Scientist: What is the target?

Colleague: It is a transglycosylase SLT domain-containing protein, and the binder is a nanobody. The site is a largely helical surface with adjoining loops.

Scientist: The target sequence is: MPLARLLCLNWCRLAAALLLVASSVAAHAASGDCFEQAGTYQGVNPTVLRAIVWFESKGDAGAIHRNADGSVDIGQAQINSIHFGTLARYGVPRHALTDACVNVFVAAWLLKQKMVRHGNTWRAIGAYHSETPAHRDAYARSIQRVLMSWGELRADR

The starting nanobody is: EVQLQASGGGLVQPGGSLRLSCAASGIFRPFAYRSWYRQAPGKQREVVATISLSGSTKYQDSVEGRFTISRDMAKNTVYLQMNSLKPEDTAVYFCNARVLFDPDGNYWGQGTQVTVSS

Predicted structure:
Amino acid sequence: MPLARLLCLNWCRLAAALLLVASSVAAHAASGDCFEQAGTYQGVNPTVLRAIVWFESKGDAGAIHRNADGSVDIGQAQINSIHFGTLARYGVPRHALTDACVNVFVAAWLLKQKMVRHGNTWRAIGAYHSETPAHRDAYARSIQRVLMSWGELRADR
Amino acid sequence: EVQLQASGGGLVQPGGSLRLSCAASGIFRPFAYRSWYRQAPGKQREVVATISLSGSTKYQDSVEGRFTISRDMAKNTVYLQMNSLKPEDTAVYFCNARVLFDPDGNYWGQGTQVTVSS
Repeated sequence: MPLARLLCLNWCRLAAALLLVASSVAAHAASGDCFEQAGTYQGVNPTVLRAIVWFESKGDAGAIHRNADGSVDIGQAQINSIHFGTLARYGVPRHALTDACVNVFVAAWLLKQKMVRHGNTWRAIGAYHSETPAHRDAYARSIQRVLMSWGELRADR
Repeated sequence: EVQLQASGGGLVQPGGSLRLSCAASGIFRPFAYRSWYRQAPGKQREVVATISLSGSTKYQDSVEGRFTISRDMAKNTVYLQMNSLKPEDTAVYFCNARVLFDPDGNYWGQGTQVTVSS
């Protein structure tokens, strides 16, 4: 049913605009294309990546937030400074994190590591934010609420 | 492995135009940015233009307004449109890609010669 609903929505809109809007979508290949590319590259759900970005910053690539513990979150997925050393070793300097597309790729990379550790589960999605159970589970519920508001997740679980 | 192939150099008169291309081949790798560098005889290699993964661009002051970096994501190719060429633009031009999630992910193409003279 969720797949049929997704296909119907995309099919109806794409059917109406398929021949006319394909190049427009390519011309607007911004963060949207990056979610599909990052999701495909890492093997994670691009809709979950979109929900994380919406919850974290509403897509503000320039967002910078200082946390109470002195750490910093950067970009539209709010990548935490605890990762900066590892990211730099893997060719992602701190200043690249304000690029909207790099930031989503990093978010996908981090989410993939959590999926490897916790399985393809809501626990893994919560662990993107925190490994502390209370914070982890609260974050997972927040992402669930975003997805439900988009019609991408059913309220009955 | 990522391989970069630059092309489109040549001899051109002052005021002329050239378009350089840099195709990337190999398994798809996300790039943090793609860049054009140039190196004139006896000088250090210098960055000319950069395009980020999101499409944001940055230019060296001496070429801004004359050169345009662009890309074709489907062809995995980056271009440098060079207009209003001057003799000081004469150099070997190199393309560069910074690959995400690769500790050794700084890749260079072979140079292509651009010569601006009458």

How should I read the comparisons?

Colleague: Structures and outcomes alike are computed, and no experiment supports them. Each mutant is compared with the template, the best design so far. Numbering runs sequentially along each chain, not by an antibody scheme.

Scientist: What does P30L do in the binder's CDR1?

Colleague: The calculation strongly disfavors it. Pro30 rests against the target's Tyr41 and Phe105, whereas the leucine mutant has no reliable pose. Proline's compact ring may both fit these aromatics and hold the loop in shape.

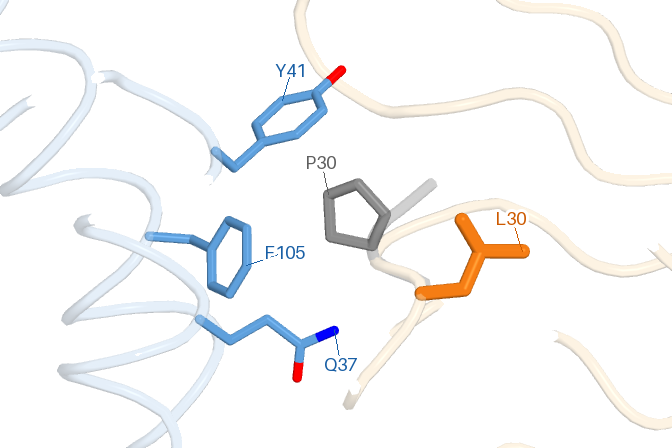
Close-up of P30L near target Gln37, Tyr41 and Phe105, with the old side chain gray, the new one orange and target residues blue. In every panel, a dashed line is a polar contact in that particular model; the text counts only contacts that most of the models share.

Scientist: And F28W, in the same loop?

Colleague: The modelled interaction gets stronger, and this mutant becomes the template. Phe28 lies against the target's Tyr41, while Trp28 lies against Phe105 instead. The broader indole ring probably covers that hydrophobic surface better.

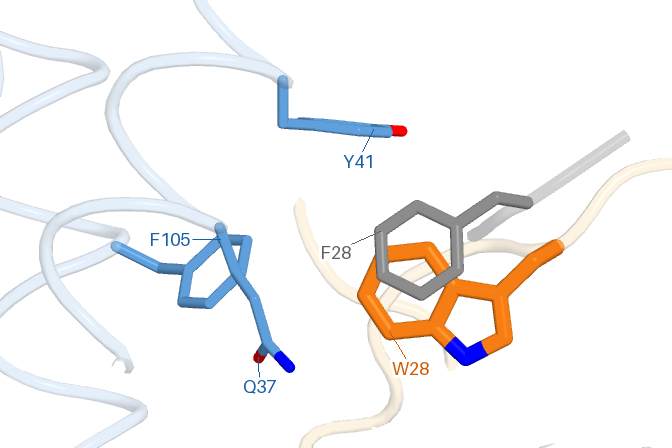
Close-up of F28W with target Gln37, Tyr41 and Phe105.

Scientist: What about P103A in CDR3?

Colleague: It is heavily disfavored by the calculation. Pro103 packs against the target's Tyr90, but alanine only grazes Arg89 and Tyr90. The loop loses a ring that stacks well on aromatics, and probably some rigidity too.

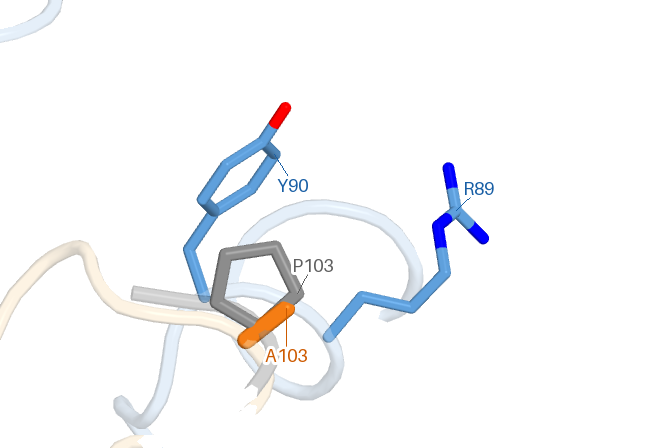
Close-up of P103A with target Arg89 and Tyr90.

Scientist: How does S54I fare in CDR2?

Colleague: The modelled interaction gets much weaker. Ser54 hydrogen-bonds to the target's Asp99 through both backbone and side chain, while isoleucine has no hydroxyl and hardly reaches it. CDR3 is affected too. Binder Phe101 gains packing on target Leu87 and Tyr90, but binder Arg98 leaves Gly91, Leu100 leaves Val92, and Asp102 loses its backbone bond to Tyr90.

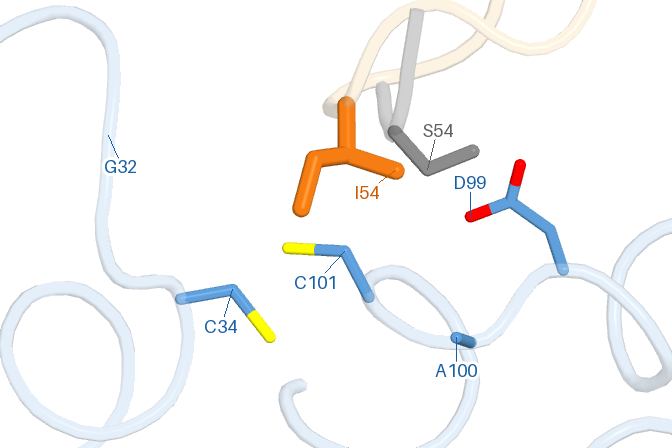
Close-up of S54I with target Cys34, Asp99, Ala100 and Cys101.

Scientist: What happens with W28S?

Colleague: The calculation disfavors it. Tryptophan's packing on the target's Phe105 gives way to a faint brush of serine against Tyr41. The binder's Phe101 picks up contact with Tyr41, which apparently cannot replace the large ring.

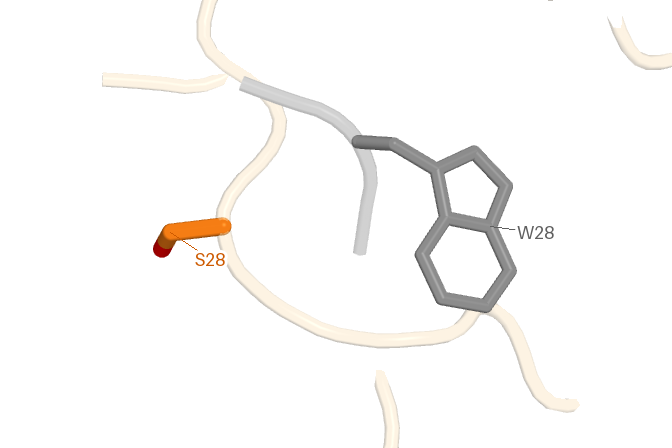
Close-up of W28S, with the old binder laid onto the new pose and no target residue near enough to draw.

Scientist: And P30L, now with Trp28 in place?

Colleague: Again the modelled interaction is far weaker. Where Pro30 meets the target's Tyr41 and Phe105, leucine leaves the complex without a trustworthy pose. The preference for proline holds with either aromatic at position 28.

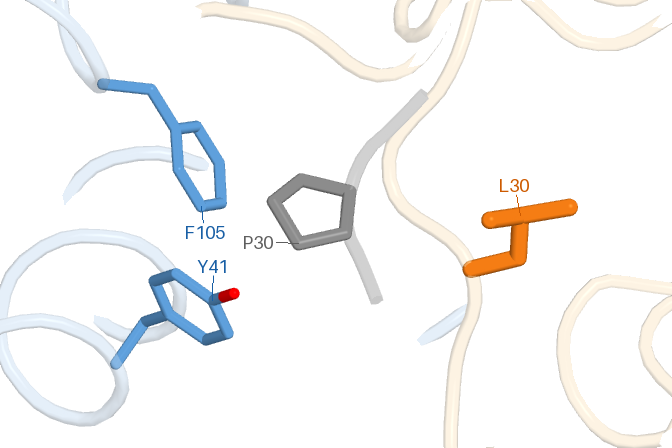
Close-up of P30L laid onto the earlier design's pose, with target Tyr41 and Phe105.

Scientist: What does V99A do in CDR3?

Colleague: It is favored by the calculation and joins Trp28 in the template. Valine and alanine both merely skim the target's Tyr90 and Gly91, so the contacts don't explain the gain. Perhaps losing the branched side chain lets the loop settle more easily.

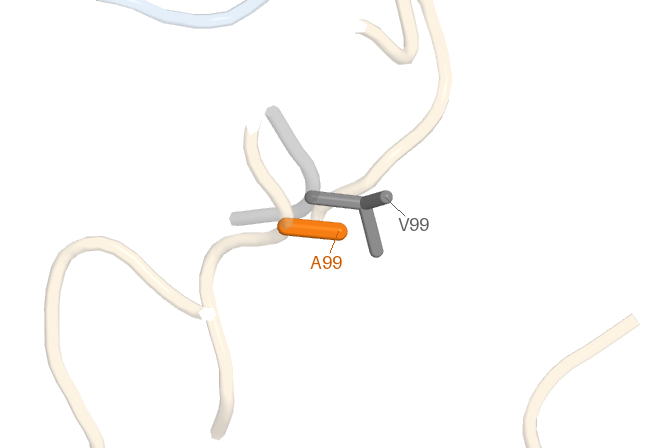
Close-up of V99A, with no target residue near enough to draw.

Scientist: How does P103A behave on this template?

Colleague: The modelled interaction gets weaker, though the penalty is smaller than before. Proline's packing on the target's Tyr90 again dwindles to light contact with Arg89 and Tyr90. A methyl group seems a poor substitute for the ring in either background.

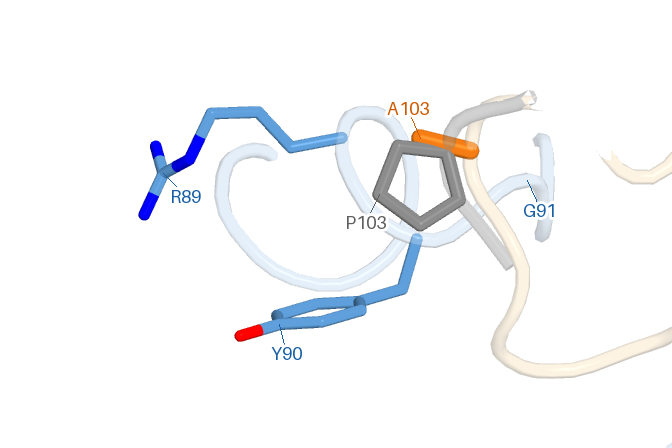
Close-up of P103A with target Arg89, Tyr90 and Gly91.

Scientist: What about S52N in CDR2?

Colleague: The calculation disfavors it by a wide margin. Ser52 hydrogen-bonds to the target's Asp99, but asparagine finds no lasting partner, and the pose shifts. Binder Trp28, which in this template also rests on target Ala29 and Ala30, trades them for Gln37, while Phe101 gains packing on Tyr90. Asparagine can donate hydrogen bonds too, so the trouble is probably its length and geometry.

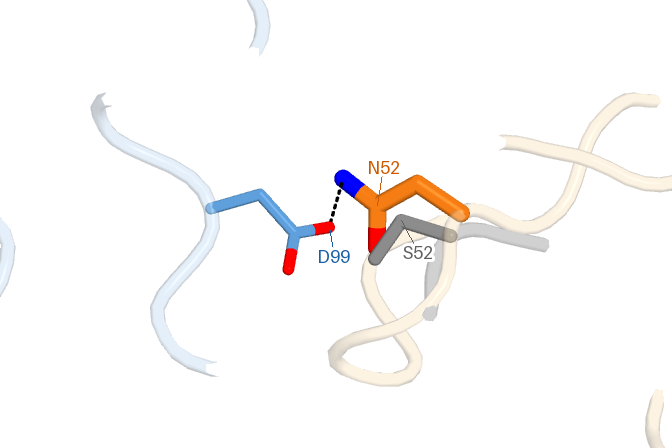
Close-up of S52N with target Asp99.

Scientist: And F101V in CDR3?

Colleague: The modelled interaction weakens sharply. Phe101 sits among the target's Val92, Phe105, Val106 and Trp109, and its backbone hydrogen-bonds to that of Tyr90. With valine, no dependable pose emerges. The short side chain probably cannot fill this hydrophobic pocket.

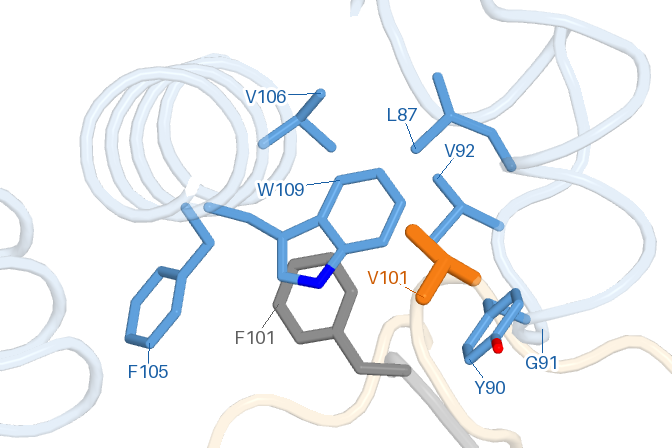
Close-up of F101V laid onto the earlier design's pose, with target Tyr90, Val92, Phe105, Val106 and Trp109.

Scientist: What does R98Q do, at the start of CDR3?

Colleague: It is strongly disfavored by the calculation. Arg98 lies against the target's Gly91, while glutamine makes no persistent contact. Binder Phe101 gains packing on target Leu87 and Tyr90, but Trp28 leaves Ala29 and Ala30, and Ser54 loses its backbone bond to Asp99. The disturbance thus reaches the other CDRs.

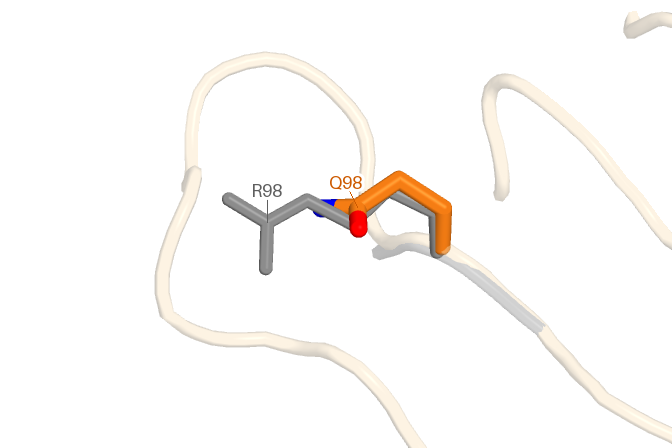
Close-up of R98Q, with the old binder laid onto the new pose and no target residue near enough to draw.

Scientist: And reversing the charge with R98E?

Colleague: The modelled interaction gets weaker. Glutamate also gives up the target's Gly91 without finding another partner. Binder Leu100 gains target Val102, and Trp28 loses Ala29. Since neutral glutamine fares worse than glutamate, charge alone is an unlikely explanation.

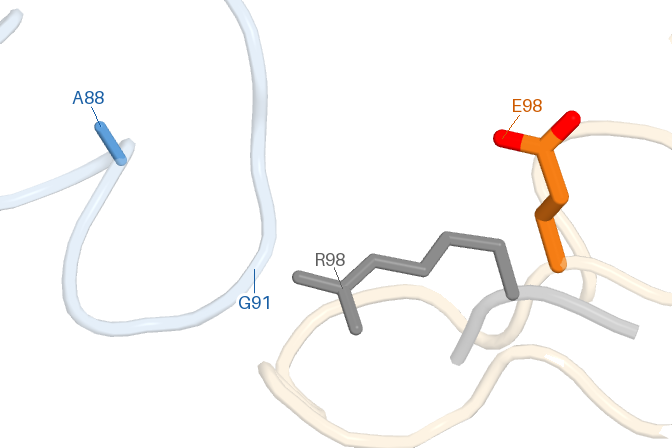
Close-up of R98E with target Ala88 and Gly91.

Scientist: What about R98L?

Colleague: The calculation favors it, so Leu98 enters the template alongside Trp28 and Ala99. Leucine packs against the target's Pro93 in place of arginine's contact with Gly91, and binder Tyr33 gains packing on target Ala96. This position seems to reward nonpolar contact with the target's loop. Arginine's long stem may supply some, leucine supplies it better, and the shorter polar side chains supply little.

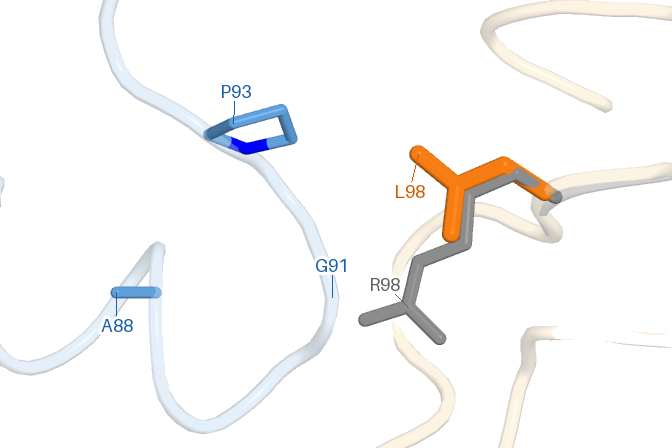
Close-up of R98L with target Ala88, Gly91 and Pro93.

Scientist: How does W28L fare?

Colleague: It weakens the modelled interaction. Trp28 spans the target's Ala29, Ala30 and Phe105, while leucine holds on to none of them. As with serine, binder Phe101 gains target Tyr41 without making up the loss. Hydrophobicity alone seems insufficient here without a broad ring.

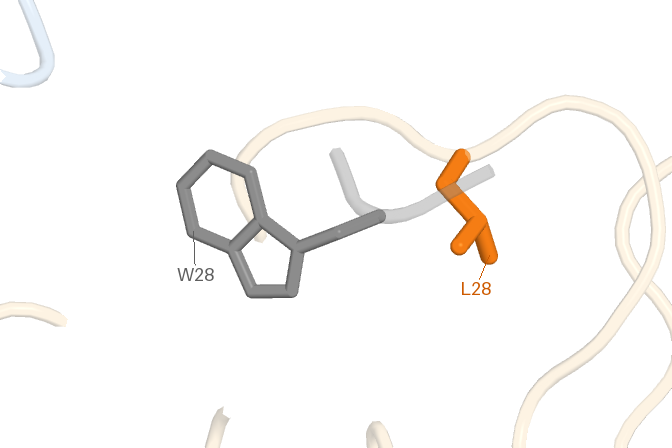
Close-up of W28L, with the old binder laid onto the new pose and no target residue near enough to draw.

Scientist: What does L53R do in CDR2?

Colleague: That mutation is disfavored by the calculation. Leu53 packs against the target's Cys101, Val102 and Phe105. Arginine keeps Cys101 and Phe105 and adds a hydrogen bond to Gln37, but loses Val102. The new bond probably doesn't repay the lost packing and the cost of putting a charge on a nonpolar patch.

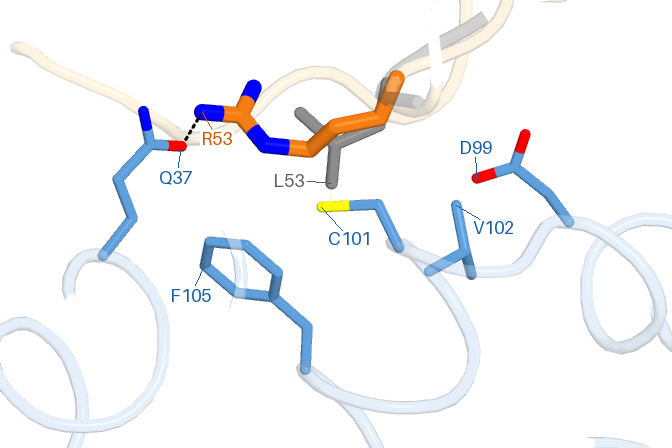
Close-up of L53R with target Gln37, Cys101, Val102 and Phe105.

Scientist: And F101L?

Colleague: The modelled interaction becomes much weaker. Leucine keeps the backbone bond to the target's Tyr90 and the packing on Val92 and Trp109, but no longer reaches Phe105 or Val106. Taken with the valine mutant, this suggests the pocket needs phenylalanine's full size and flat shape.

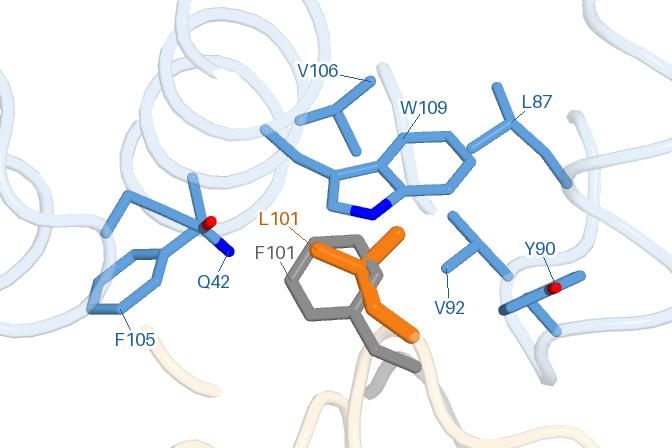
Close-up of F101L with target Tyr90, Val92, Phe105, Val106 and Trp109.

Scientist: Which design comes out best overall?

Colleague: The one carrying F28W, R98L and V99A. The calculation favors it by far over the start, and its interface is predicted with confidence.

Its sequence is: EVQLQASGGGLVQPGGSLRLSCAASGIWRPFAYRSWYRQAPGKQREVVATISLSGSTKYQDSVEGRFTISRDMAKNTVYLQMNSLKPEDTAVYFCNALALFDPDGNYWGQGTQVTVSS

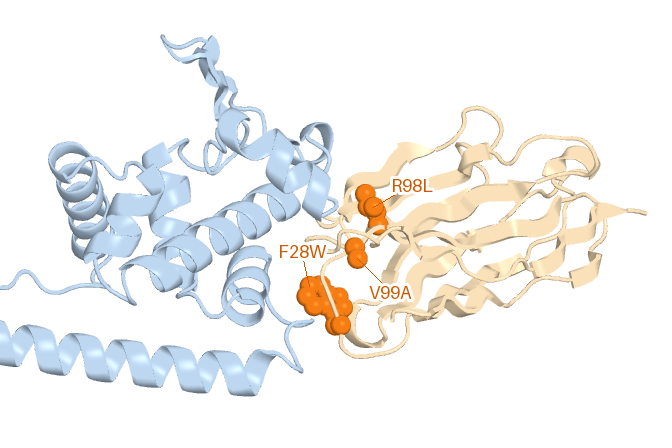
The whole final complex, with the target pale blue, the binder pale orange and the side chains that differ from the start as orange spheres.

Scientist: So what does this target want from a binder?

Colleague: The predictions favor close hydrophobic coverage around the target's Phe105. The binder's Phe101 fills the pocket lined by Val92, Phe105, Val106 and Trp109, while Trp28, Pro30, Leu53 and Leu100 also converge on Phe105. They favor a large aromatic at binder position 28, leucine at 53 and 98, alanine over valine at 99, and prolines at 30 and 103 against the target's Tyr41 and Tyr90.

The polar anchors are binder Ser52 and Ser54, whose small hydroxyl side chains meet target Asp99, and the backbones of binder Phe101 and Asp102, which pair with that of target Tyr90. The predictions argue against shrinking the aromatics at 28 and 101, replacing either proline, enlarging either serine, or placing arginine at 53 or glutamine or glutamate at 98.